The starting design is a 91-residue minibinder that lies along a strand of its target, a NIPSNAP domain-containing protein from Agromyces (the sequence may be a single domain).

Target: MTVQLRRYEVGADRLDAFVVWWREHLVPARRAAGFEIEFACAVPASGEFVWAVSTPGGPDGFARAERVYVDSPERSAAMAALPAPIASGRVDAAITVTAGGPVRAERELRRARKPLLRKI

Starting binder: DEERELSLEEYAEEFKKILLETYGLSEEEIKGYTAFLVESDGKIEIYFRSEDFPFAYLEIPAKTKSELEEALREFFEELKSGKSEVYVIIE

The predicted pose of the binder on its target:
């Protein structure tokens, strides 16, 4: 599995609209190109959005899927629907220590005691 | 040698080793955890989650074993105390 982490400075006042757009447009565009979403989180205090995409296999398969995505009509449509420009972003290769199943959506989560509260 | 800078791959192996040996997590318990290690600007970021807790983010200022051990010690102490930070997990 090859994983890429993405971190965006969205802005606290734009974060909700960004999440709606991301879920409605960017996620389907990534999935259409063969990516899975490993996790996504918003950081209300800093206005940041952090997420990770993956493909099965090695870096070459990932690079092929990225080319498909970048050239895709789904990506073009998603970018046309973006509510506001992203001020800055960071993209990094990630190493996975333990591969779990797909991340379930939870709207508000805390680093907390066991047992943890599930929000989905 | 605990002050030697590790490669990201060596750091990932050390992270797993500390969980197994220091915190008593079994290989099966480790499979229930997912961690993504990223190196940026000379720092290590760890995005760490499981079914038992929603999300943890660790930022470690150097790629050394000693800094990793300190960060994990602090994280598990915070987790036991019930102190929490708010992150919104989205799918």
């Amino acid at each position: 599995m090859t994983v890429q982490l993405r971190r965006y400075e969205v802005g606290a006042d734009r974060l909700d609209a960004f999440v709606v757009w991301w879920r409605e447009h960017l996620v389907p565009a990534r999935r259409a190109a063969g990516f899975e979403i490993e996790f996504a989180c918003a950081v209300p205090a800093s206005g940041e959005f952090v997420w990770a995409v993956s493909t099965p296999g090695g870096p070459d398969g990932f690079a092929r899927a990225e080319r498909v995505y970048v050239d895709s009509p789904e990506r073009s449509a998603a970018m046309a629907a973006l509510p506001a420009p992203i001020a800055s972003g960071r993209v990094d290769a990630a190493i996975t220590v333990t591969a779990g199943g797909p991340v379930r959506a939870e709207r508000e989560l805390r680093r907390a005691r066991k047992p943890l509260l599930r929000k989905i | 040698d605990e002050e030697r800078e590790l490669s990201l791959e060596e750091y990932a192996e050390e992270f797993k080793k500390i969980l197994l040996e220091t915190y008593g997590l079994s290989e099966e318990e480790i499979k229930g955890y997912t961690a993504f290690l990223v190196e940026s600007d000379g720092k290590i970021e760890i995005y760490f989650r499981s079914e038992d807790f929603p999300f943890a983010y660790l930022e470690i200022p150097a790629k050394t074993k000693s800094e990793l051990e300190e960060a994990l010690r602090e994280f598990f102490e915070e987790l036991k105390s019930g102190k929490s930070e708010v992150y919104v997990i989205i799918e």

Every structure and binding effect described here is computed, and none is measured.

The binder's first strand pairs with target Ile95 and Val97 through backbone hydrogen bonds, and its first helix covers their side chains. Binder Phe36, Tyr47 and Phe55 gather around target Phe39, while binder Glu45 forms salt bridges with target Arg7 and Arg90. All substitutions are in the binder.

## Three loop positions

What happens with G82Y, E85Q and V88W? Computed binding goes down. The pose shifts, and although Tyr82 reaches target Leu117, Trp88 loses valine's backbone bond to target Ala42 and its packing against Pro44. The starting design remains the best so far.

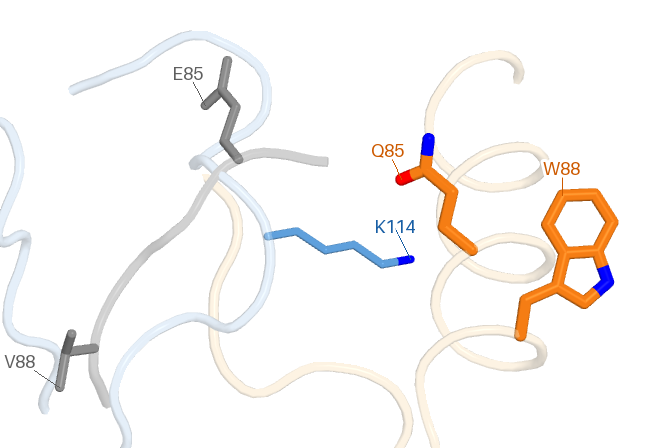
V88W and E85Q near target Lys114, with old side chains gray, new ones orange and target residues blue. Dashes in these pictures mark polar contacts in a single prediction; the description keeps to bonds found in a majority of the models.

## Larger hydrophobic residues

How do A35L, P54I and E85W fare? Predicted binding is sharply reduced, and no reliable pose emerges. Ala35 normally pairs with target Val97, so leucine might crowd the paired strands, but any of the three could be responsible.

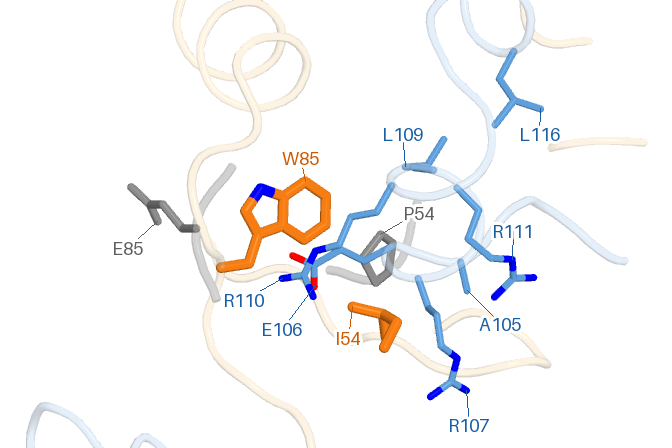
P54I and E85W with target Arg107, Arg111 and Leu116.

## Histidine and two glutamates

Will T34H, F55E and F75E help? They are expected to hurt badly, leaving the binder's placement uncertain. Phe55 normally rests on target Phe39 and Cys41, a nonpolar patch that probably suits a charge poorly. Phe75 has no lasting target contact and may instead support the binder's fold.

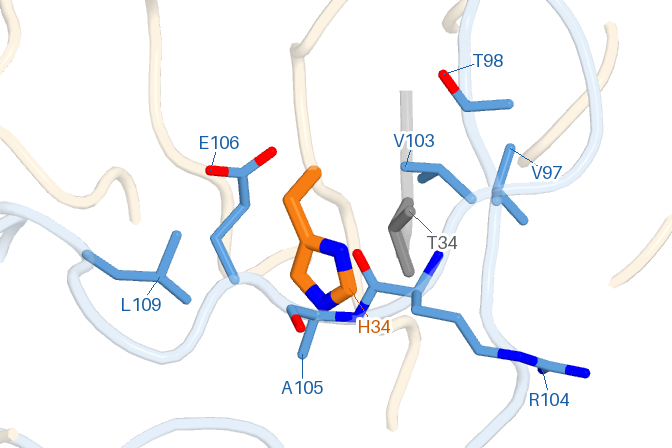
T34H with target Val97, Thr98 and Val103.

## Helix and loop

What about A12M with D52N? The modelled interaction gets weaker. Met12 packs against target Val97, but the binder moves, and its Glu9, Phe15 and Lys16 lose their packing on target Ile95 and Val97. The longer side chain may wedge the helix away.

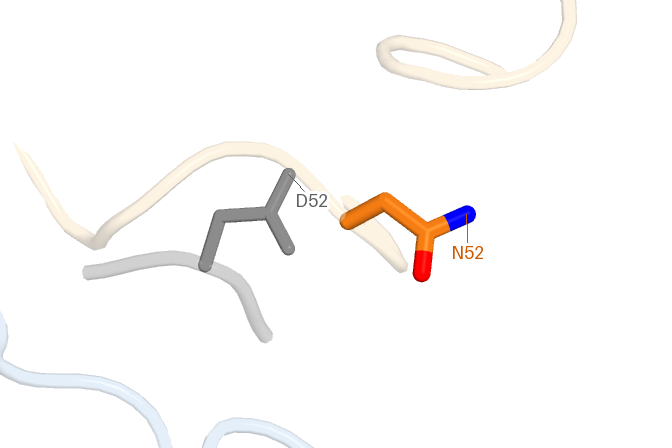
D52N, with no target residue close enough to draw.

## Along the strands

What do Y33L, A35S and Y57W do? Predicted binding is essentially unchanged. Ser35 preserves the strand pairing, and Leu33's backbone bonds to target Thr98. Trp57 trades a hydrogen bond to target Arg7 for packing on Val43 and Val50, while binder Glu59 picks up that arginine. The exchanges seem to balance, and none is kept.

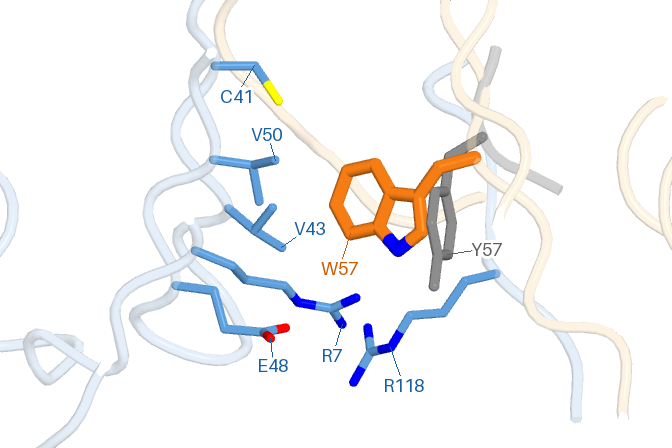
Y57W with target Arg7, Val43 and Val50.

## Two isoleucines and a phenylalanine

And I30L, F75S and I89M? Computed binding falls. Leu30 and Met89 find target Ala99 and Leu109, but binder Phe15 and Leu37 stop packing on target Val97. Peripheral gains may not repay that central loss.

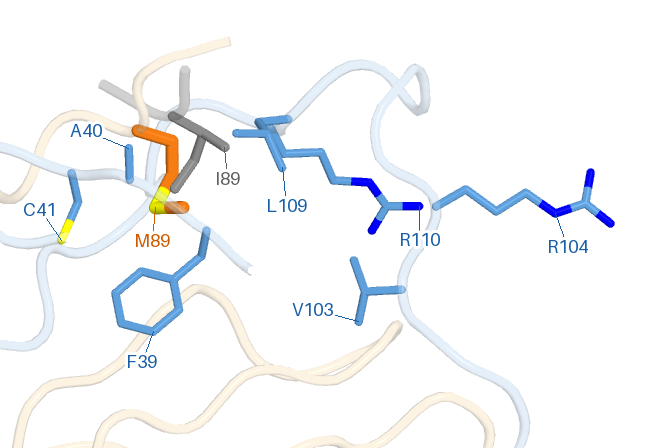
I89M with target Ala40, Cys41 and Leu109.

## Aromatics in the first strand

Is there room for L37W and S40Y, together with V88T? The modelled interaction gets much weaker, with no dependable pose. Leu37 normally bonds to target Ile95, and Ser40 grazes target Arg90 and Asp92. Two large rings could disturb this strand, though their effects cannot be separated from threonine's.

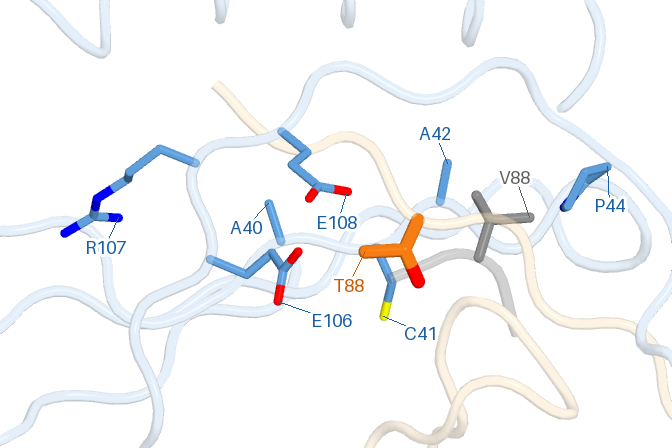
V88T with target Cys41, Ala42 and Pro44.

## Polar residues

Where do S40H, D52A and E91D lead? Computed binding goes up. Histidine, which can both donate and accept hydrogen bonds, engages target Arg90 and Asp92 where serine only brushed them. Asp91 keeps a backbone bond to target Arg23 and adds contacts with Leu109 and Arg110; Ala52 stays clear. Either new set of contacts could contribute, and all three substitutions enter the best design so far.

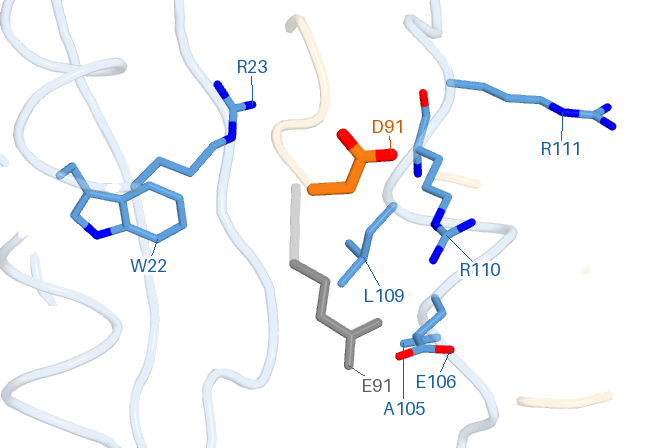
E91D with target Arg23, Leu109 and Arg110.

## A hydroxyl and a glycine

Does F36Y with A71G change anything? Predicted binding holds about level. Tyr36 retains phenylalanine's packing and adds a hydrogen bond to target Glu38, while Gly71 gives up faint contacts. As the pose shifts, binder Tyr57 loses its backbone bond to target Arg118. Neither substitution is kept.

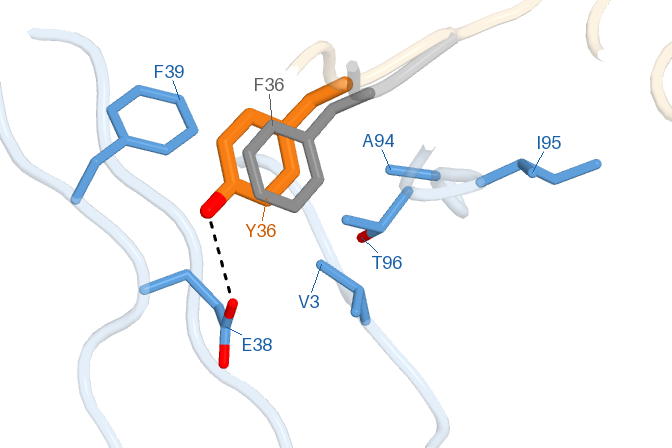
F36Y with target Val3, Glu38, Phe39 and Thr96.

## A charge reversal

What follows from E45R, L58P and I90A? They are expected to hurt. Arg45 forfeits a salt bridge with target Arg90 and sits near target Arg7, where like charges probably repel. Proline may also distort the third strand, and Ala90 loses isoleucine's packing around target Trp22.

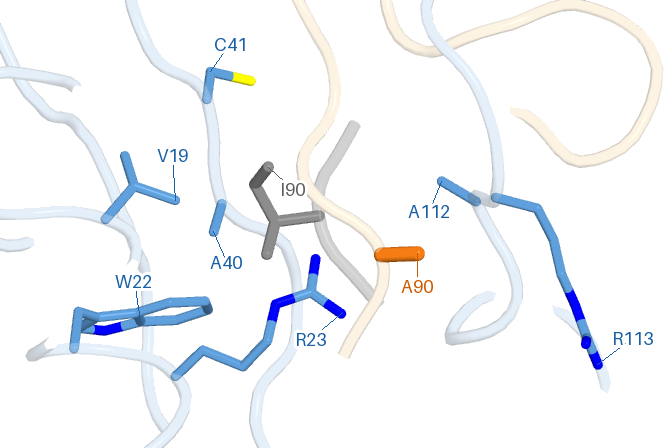
I90A with target Val19, Trp22 and Arg23.

## Two tyrosines

How about L37Y and E39Y? Predicted binding is reduced. Tyr37 keeps the backbone bond to target Ile95 and packs on Val97, while Tyr39 hardly touches the target. Contacts with target Leu117 and Arg118 are lost, but similar losses occur in neutral candidates, so the cause is unclear.

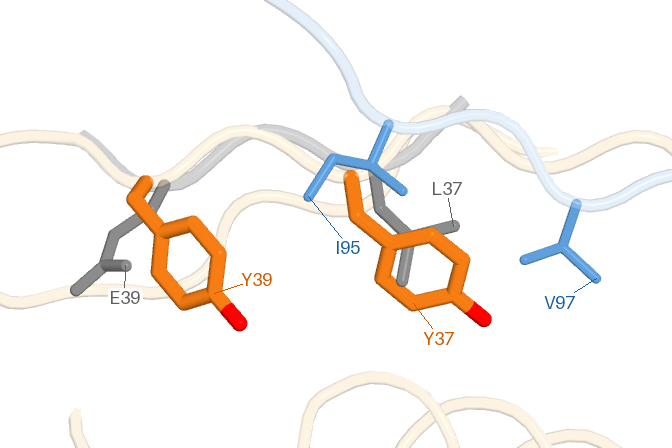
L37Y and E39Y with target Ile95 and Val97.

## The interface margin

Do P54K, A56V and V86L matter? Computed binding barely moves. The old residues at most graze the target, and the new ones make no lasting contact. The best design so far stands.

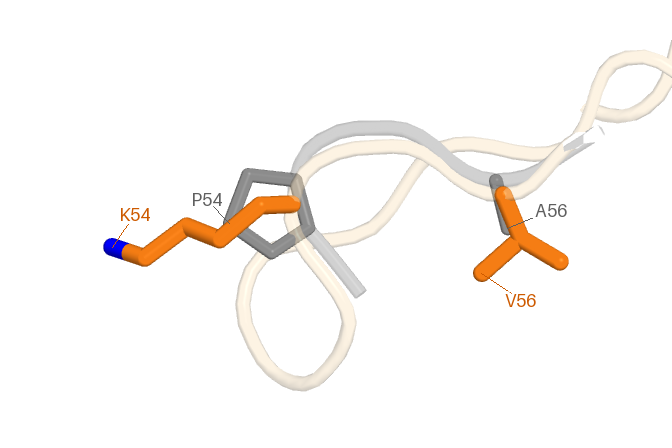
P54K and A56V, with no target residue near enough to show.

## Tyrosine in loop and helix

What comes of F55Y and E78Y? The modelled interaction stays about the same. Tyr55 covers target Phe39 and Cys41 as phenylalanine does, suggesting that the ring is what counts. Tyr78 exchanges a salt bridge with target Arg118 for packing on Leu117. Neither carries forward.

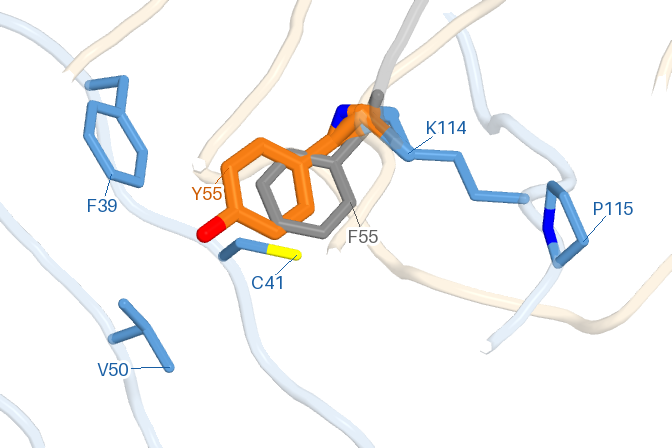
F55Y with target Phe39, Cys41 and Val50.

## Second strand and tail

What would you expect from R49L, V88E and I90V? Predicted binding is improved, making this the best design so far. Leu49 abandons arginine's salt bridge with target Glu38 and packs against Phe39 and Arg107. In the shifted pose, Glu88 leaves target Ala42 for Lys114, and Val90 loses isoleucine's contacts. The tail's original grip thus looks dispensable. Covering target Phe39 may help, but no substitution is tested alone.

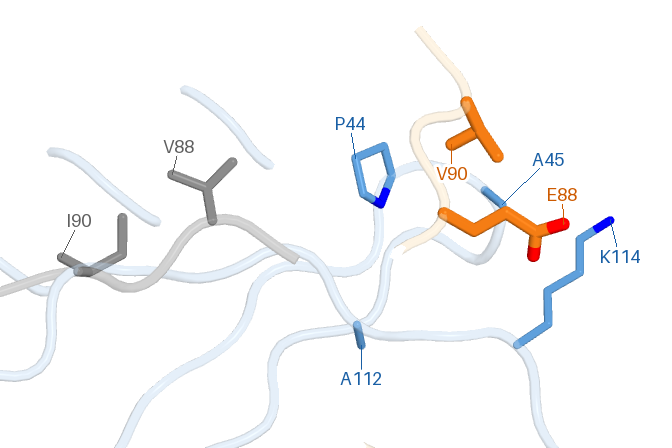
I90V and V88E with target Pro44, Ala112 and Lys114.

## Around the paired strand

How does F36Y do alongside I30F and L37V? The modelled interaction weakens. Tyr36 again bonds to target Glu38, Val37 keeps its backbone pairing, and Phe30 makes no lasting contact. Binder Tyr33 comes off target Val97, a possible cause. Since F36Y appeared in a neutral candidate, suspicion leans toward its companions.

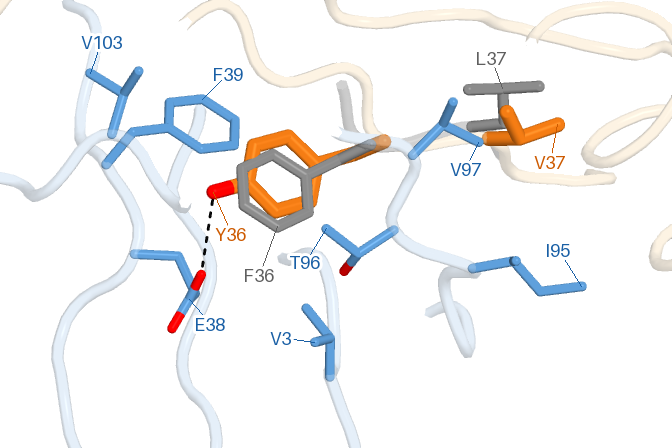
F36Y and L37V with target Glu38, Ile95 and Val97.

## Polar loops

What if F55N is paired with V86E? Computed binding drops steeply. Asn55 leaves target Phe39 and Cys41, while Glu86, like valine, only skims the target. Given the results with glutamate and tyrosine at position 55, losing the ring is the likeliest explanation.

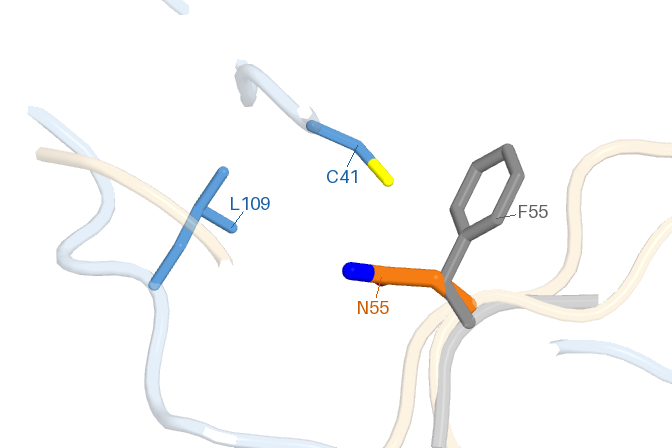
F55N with target Cys41 and Leu109.

## One change per strand

Where do T34Q, L49H and Y57Q leave us? Predicted binding is greatly reduced. Gln34 swaps hydrogen bonds to target Thr98 and Val103 for one to Glu38, and His49 loses the packing on target Phe39. Gln57 still bonds to target Arg7, but binder Glu45's salt bridge to it breaks as the pose moves. These losses may add up.

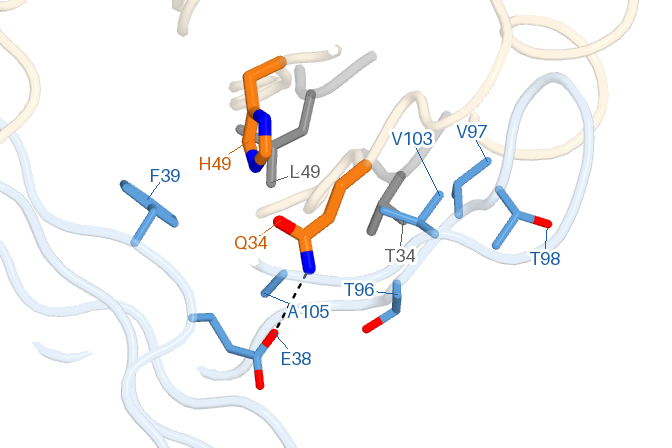
T34Q and L49H with target Glu38, Phe39 and Thr98.

## Two methionines

What do L8M and Y87M bring? The modelled interaction gets stronger, and both are kept. Met8 packs on target Ile95 as leucine did. Flexible, nonpolar Met87 settles against target Val43, whereas tyrosine only brushed Arg111 and Arg113. Binder Leu37 also regains target Val97. Better hydrophobic packing is a plausible reason, though credit cannot be divided.

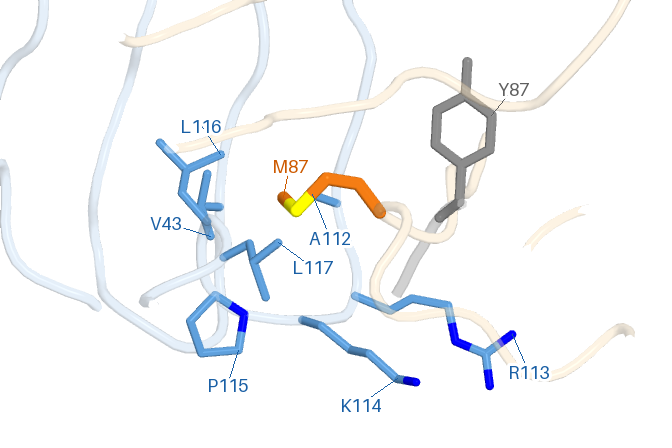
Y87M with target Val43, Pro115 and Leu116.

## What the target wants

The best design overall carries L8M, S40H, R49L, D52A, Y87M, V88E, I90V and E91D. Its predicted binding is far better than the starting design's, and its interface is modelled with confidence.

Final binder: DEERELSMEEYAEEFKKILLETYGLSEEEIKGYTAFLVEHDGKIEIYFLSEAFPFAYLEIPAKTKSELEEALREFFEELKSGKSEVMEIVD

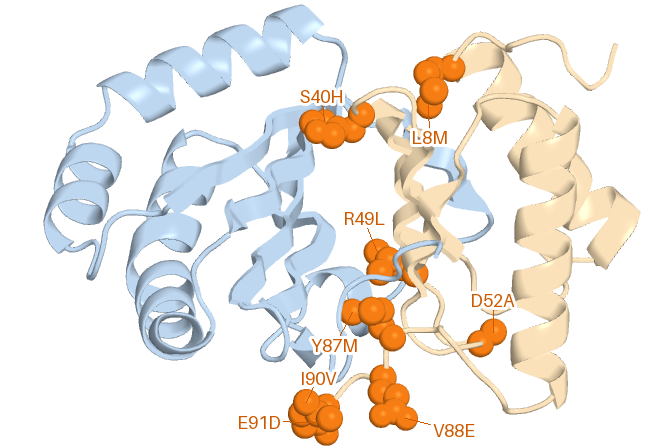
The final complex, with the target pale blue, the binder pale orange and changed side chains as orange spheres.

The predictions favor a binder strand paired with target Ile95 and Val97 through positions 35 and 37, with a small residue at 35, leucine at 37 and nonpolar cover from 8 and 15. Around target Phe39, they favor aromatic rings at binder positions 36, 47 and 55, plus leucine at 49. Methionine at 87 suits target Val43.

The polar contacts call for binder Glu45 beside target Arg7 and Arg90, His40 beside target Arg90 and Asp92, and Thr34 bonding to target Thr98. Since substitutions always came in groups, these individual preferences remain inferences. The predictions argue against a positive charge at 45, large rings at 37, changes that lift the first helix off the target, and especially a polar, nonaromatic side chain at 55.